Designing a nanobody against a Vibrio AMP-binding protein

Target sequence, possibly one domain of the protein: MAFCVDNIAKAPWKYWAQTSPFSIALKTSTEVLNWQQLSKRIDQYTHYLNDLGVTRGDVLTLVGKNQVETLLFYLASKQLGALAALTMEQPLDKLQGKLATLYRPDPTRFIWFSQECASTFSEHDIQKLKATLLSPPVV

Starting nanobody: EVKLVESGGGLVQPGGSLRLSCAASGSTIIILIMGWYRQTPGKQRDLVADIGFFGSTNYGDSVKGRFTISRDNTKNTVYLQMNSLKPEDTAVYYCYGSRNADSEYWGQGTQVTVSS

The site centers on a helical stretch of the target around Glu123, His124 and Gln127, and on the loop from Leu129 to Ser135. Tyr48, Leu52, Phe113 and Ala118 lie nearby. Residues are numbered sequentially along each chain, without an antibody numbering scheme.

Every structure and outcome here is a computer prediction, and no binding has been measured. Each mutant is compared with the parent, the best design so far. The first parent is the starting nanobody, which the model cannot place on the target with confidence.

1. What does L32V do in the nanobody's CDR1? Result: The mutant ranks better and becomes the parent. A credible complex now appears, with Val32 against the target's Glu123, Gln127 and Leu133. Valine is still hydrophobic but shorter than leucine, which may let the loop settle closer to the helix.

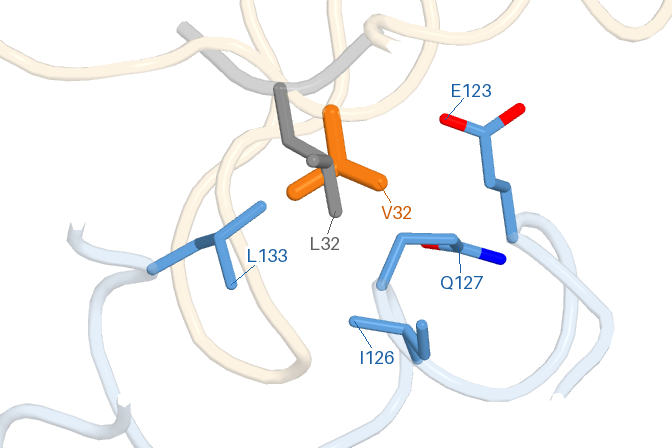
L32V beside Glu123, Ile126, Gln127 and Leu133, with the old side chain in gray, the new one in orange and target residues in blue. Throughout, dashed lines are the polar contacts of just the one model drawn; the text goes by what most predictions agree on, which may be fewer bonds.

2. What about V32M at the same position? Result: It ranks far worse. The snug contacts of Val32 give way to an uncertain placement of the whole nanobody. Both methionine and leucine reach farther than valine, so the space probably suits only a compact side chain.

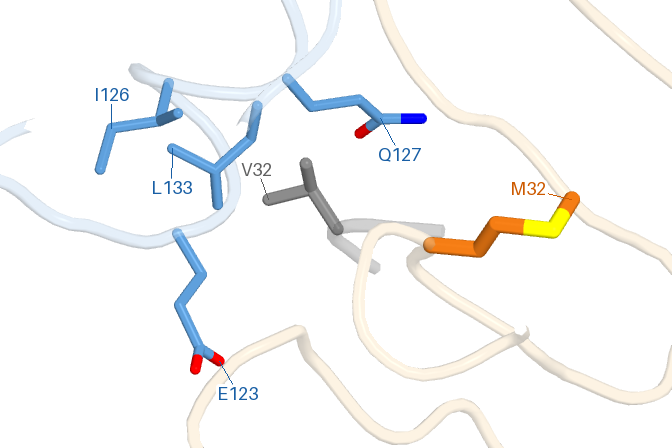
V32M with the target's Glu123, Ile126, Gln127 and Leu133.

3. How does G52S+F54L+N100S, spanning CDR2 and CDR3, fare? Result: This mutant ranks far worse, and no reliable binding mode remains. In the parent, Gly52 grazes the target's Glu123, Phe54 rests on Ala118, Glu123 and Leu133, and Asn100 lies against Ala131 and hydrogen-bonds to Thr132. Any of the swaps could be responsible.

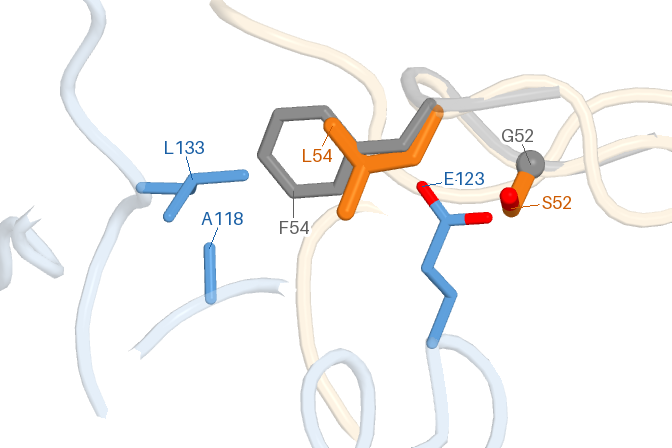
F54L and G52S overlaid on the parent's pose, near the target's Ala118, Glu123 and Leu133.

4. What happens with S56K in CDR2? Result: The ranking is about the same, and the parent stays. Ser56 hydrogen-bonds to the target's Glu123 through both side chain and backbone, whereas Lys56 only brushes Ser122 and Glu123, forming no salt bridge. The nanobody's Gly55 gains a backbone bond to Glu123 as Phe53 loses one, so the loop seems able to redistribute its grip.

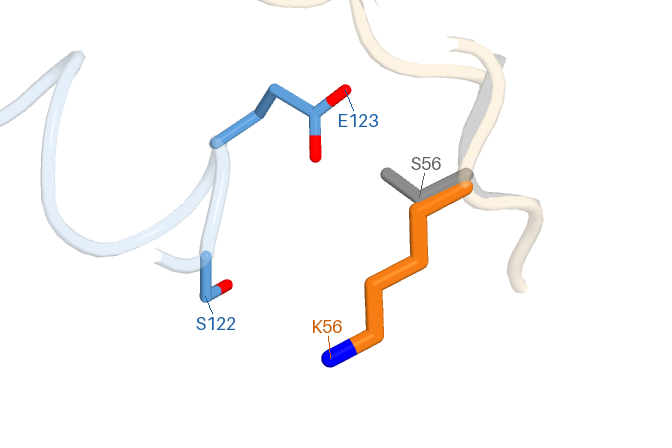
S56K next to the target's Ser122 and Glu123.

5. What comes of F54Y, which adds a hydroxyl to a CDR2 ring? Result: It ranks better and is carried forward. Like Phe54, Tyr54 covers the target's Ala118, Glu123 and Leu133 and bonds to Glu123 through its backbone. The nanobody's Gly55 gains a backbone bond to Glu123, while Ser98 stops packing against Gln127. The hydroxyl has no evident partner, so a small shift of the loop may explain the gain.

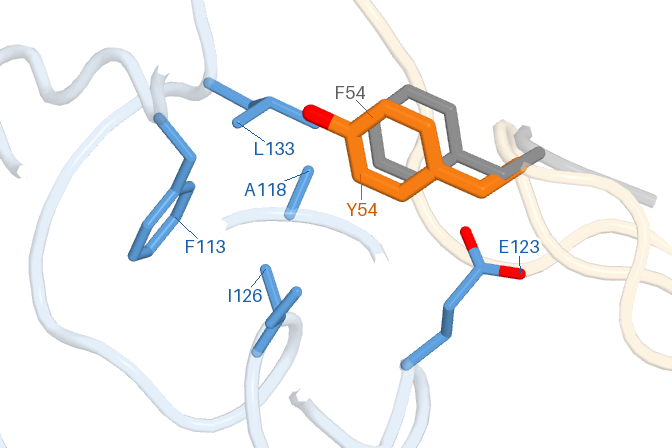
F54Y among the target's Phe113, Ala118, Glu123, Ile126 and Leu133.

6. And Y54L, which makes that side chain aliphatic? Result: The mutant ranks far worse. Leu54 holds on to the target's Glu123 but no longer reaches Ala118 or Leu133, and new packing of the nanobody's Asp50 against His124 does not compensate. A broad ring appears necessary to span this patch.

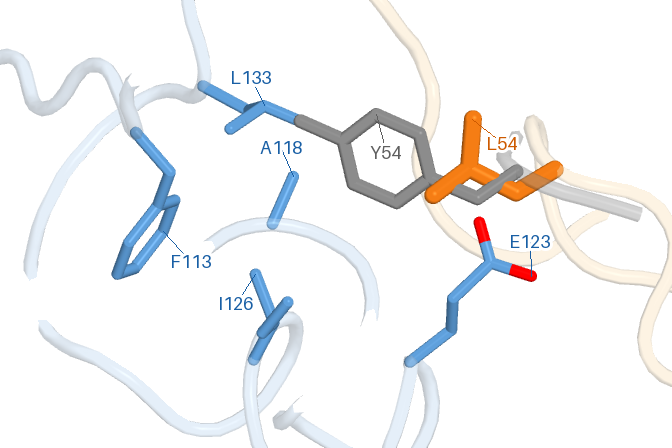
Y54L with the target's Phe113, Ala118, Glu123, Ile126 and Leu133.

7. How does I29F in CDR1 compare? Result: It ranks level with the parent and is not kept. Ile29 just skims the target's Leu52 and Thr132, and the larger Phe29 packs against both. Extra contact here, apparently at the rim of the interface, earns little.

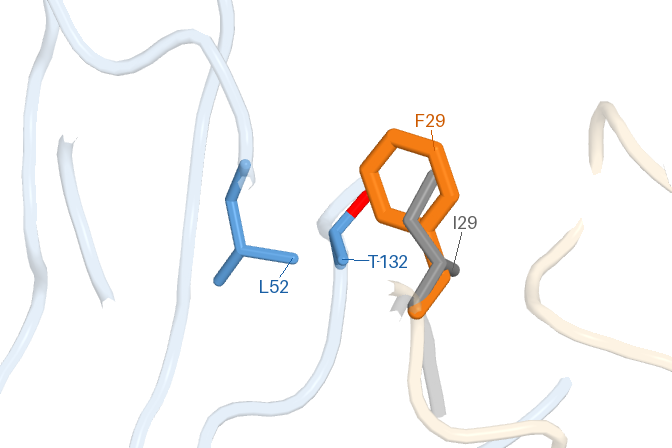
I29F near the target's Leu52 and Thr132.

8. What if it joins CDR3 swaps, as I29F+S98G+A101V? Result: The combination ranks far worse, with no dependable placement on the target. Since I29F alone is neutral, suspicion falls on CDR3. In the parent, Ser98 hydrogen-bonds to the target's Gln127, while Ala101 pairs backbone to backbone with Gln127 and Leu129 and nestles against Lys128 and Lys130. A branched valine might crowd that pairing, but neither CDR3 swap is tested alone.

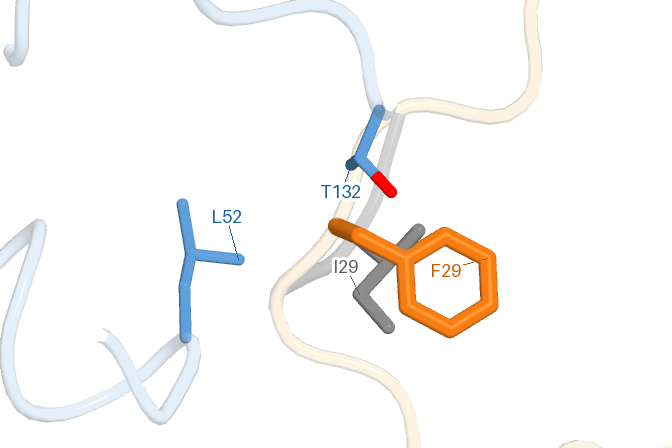
I29F overlaid on the parent's pose, beside the target's Leu52 and Thr132.

9. Where does N58R+S98G+D102E, in CDR2 and CDR3, land? Result: It ranks better, and all three swaps enter the parent. Asn58 hardly reaches the target's His124, but the longer Arg58 lies against it and forms a hydrogen bond. Glu102 likewise packs against Lys130, which Asp102 only grazed. Gly98 gives up serine's bond to Gln127, while the nanobody's Tyr96 gains one. Its Arg99 also bonds to Thr132, and Asn100 to the Ala131 backbone. No single swap can take the credit, though tolerance of Gly98 here makes A101V the likelier culprit in the previous mutant.

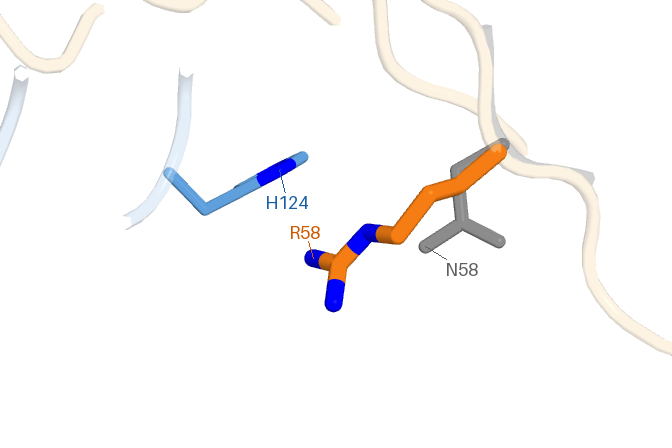
N58R beside the target's His124.

10. What does a small polar residue do in Y54N? Result: The mutant ranks far worse. Asn54 adds a side-chain hydrogen bond to the target's Glu123 but leaves Ala118 and Leu133. The nanobody's Phe53 also slips off Leu133 and Ser135, and Gly55 loses its bond to Glu123. As with leucine, the missing ring is the probable cause.

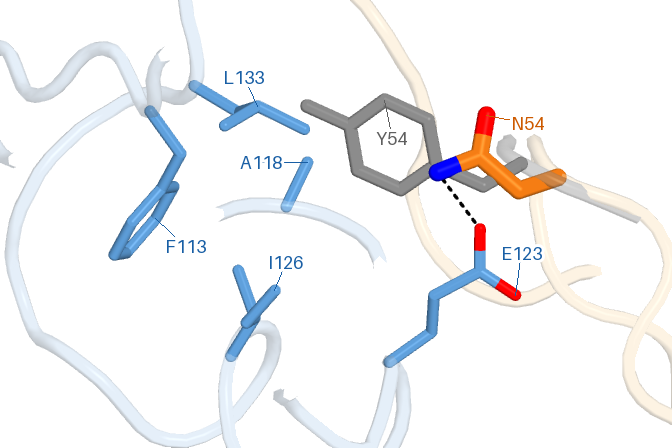
Y54N among the target's Phe113, Ala118, Glu123, Ile126 and Leu133.

11. What is the effect of G52Y in CDR2? Result: It ranks far worse. Gly52 sits just within reach of the target's Glu123, and with tyrosine there the model finds no convincing complex. The ring probably has no room, or the loop may need glycine's backbone flexibility.

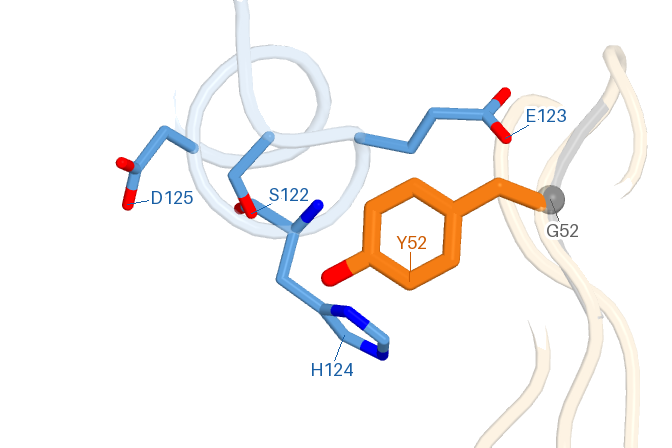
G52Y overlaid on the parent's pose, near the target's Ser122, Glu123, His124 and Asp125.

12. How does I33F play out in CDR1? Result: This one ranks far worse. Phe33 meets the same target residues as Ile33, namely Glu123, His124 and Gln127. However, the nanobody's Val32 loses its packing on Glu123 and Ile126, and Asp50 loses its hydrogen bond to His124. The rigid ring seems to prop its neighbors away from the helix.

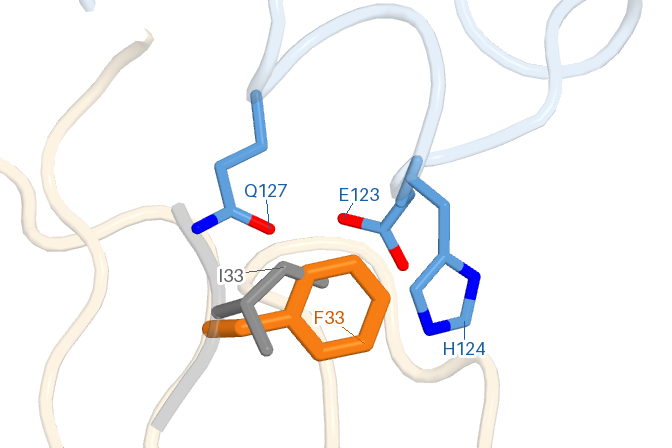
I33F against the target's Glu123, His124 and Gln127.

13. What about T28S+I30N+I33M, all in CDR1? Result: The ranking barely moves, so the parent is retained. Like Thr28, Ser28 only skirts the target around Leu52. Ile30 lies along Leu133, Leu134 and Ser135, whereas Asn30 keeps the Leu133 contact and hydrogen-bonds to Tyr48, Ser135 and the Leu133 backbone. Met33 preserves isoleucine's contacts, perhaps because it can bend where phenylalanine cannot. Gains and losses could be cancelling.

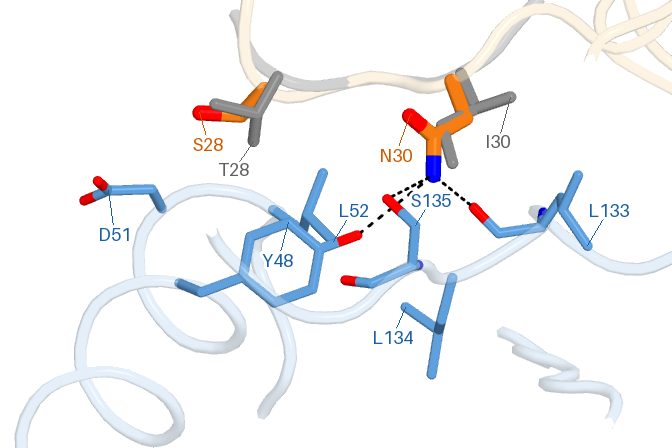
I30N and T28S with the target's Tyr48, Asp51, Leu52, Leu133, Leu134 and Ser135.

14. What does F53I do in CDR2? Result: It ranks worse. Phe53 rests on the target's Leu133 and Ser135 and bonds to Glu123 through its backbone, but Ile53 makes only glancing contact with Glu123 and Leu133. The nanobody's Ile30, Tyr54 and Arg99 also lose contacts with Leu134, Leu133 and Thr132, respectively. The ring may help seat the surrounding loops.

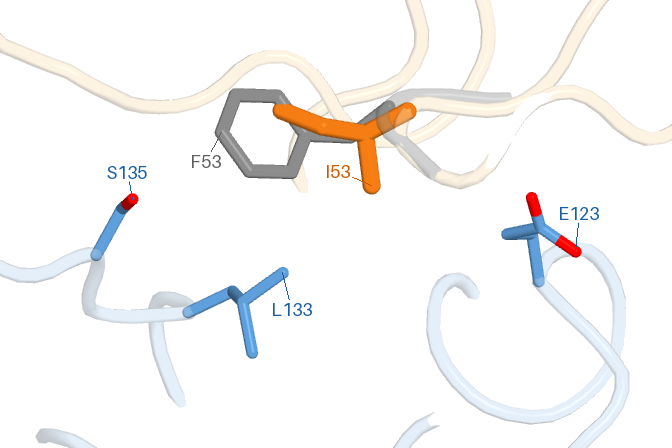
F53I near the target's Glu123, Leu133 and Ser135.

15. And F53W, with a larger ring? Result: The mutant ranks about equal to the parent, which stands. Trp53 reproduces phenylalanine's packing on the target's Leu133 and Ser135 and its backbone bond to Glu123. Aromatic character appears to matter more here than ring size.

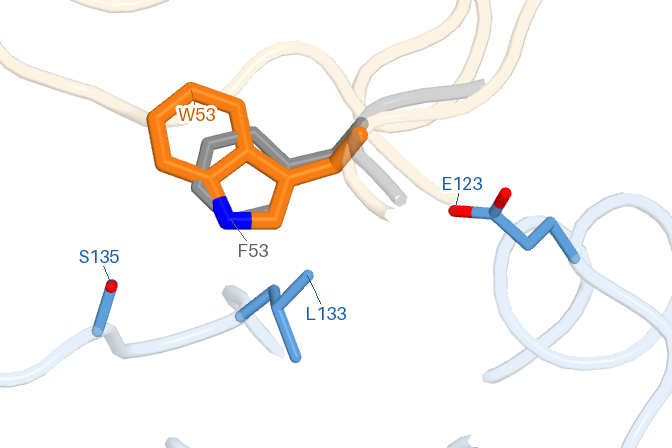
F53W near the target's Glu123, Leu133 and Ser135.

The best design overall is L32V+F54Y+N58R+S98G+D102E, which ranks far better than the start and has a confidently predicted interface.

Final nanobody: EVKLVESGGGLVQPGGSLRLSCAASGSTIIIVIMGWYRQTPGKQRDLVADIGFYGSTRYGDSVKGRFTISRDNTKNTVYLQMNSLKPEDTAVYYCYGGRNAESEYWGQGTQVTVSS

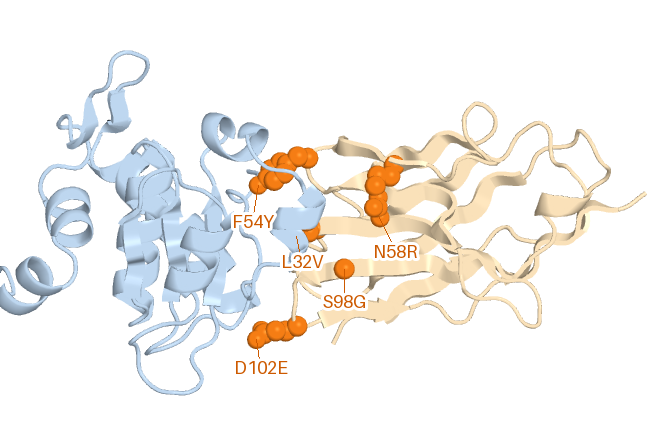
The final complex, with the target in pale blue, the nanobody in pale orange and the side chains that differ from the start as orange spheres.

What does this target want from a binder? The predictions favor a close fit around its Glu123, His124, Gln127 and Leu133. In CDR1, that means compact valine at 32 and isoleucine, or possibly methionine, at 33. In CDR2, it means glycine at 52, phenylalanine or tryptophan at 53, and an aromatic at 54, preferably tyrosine, with the backbone from 53 to 56 hydrogen-bonding to Glu123.

The favored design also offers polar partners: Asp50 and Arg58 for the target's His124, Tyr96 for Gln127, and Arg99 and Asn100 for Thr132 and Ala131. Its small Ala101 pairs with the target's backbone, and Glu102 rests against Lys130. Nanobody positions 28 to 30 and 56 look more forgiving. The predictions argue against longer side chains at 32, rings at 33 or 52, removing the ring at 53 or 54 and, less certainly, added bulk at 101.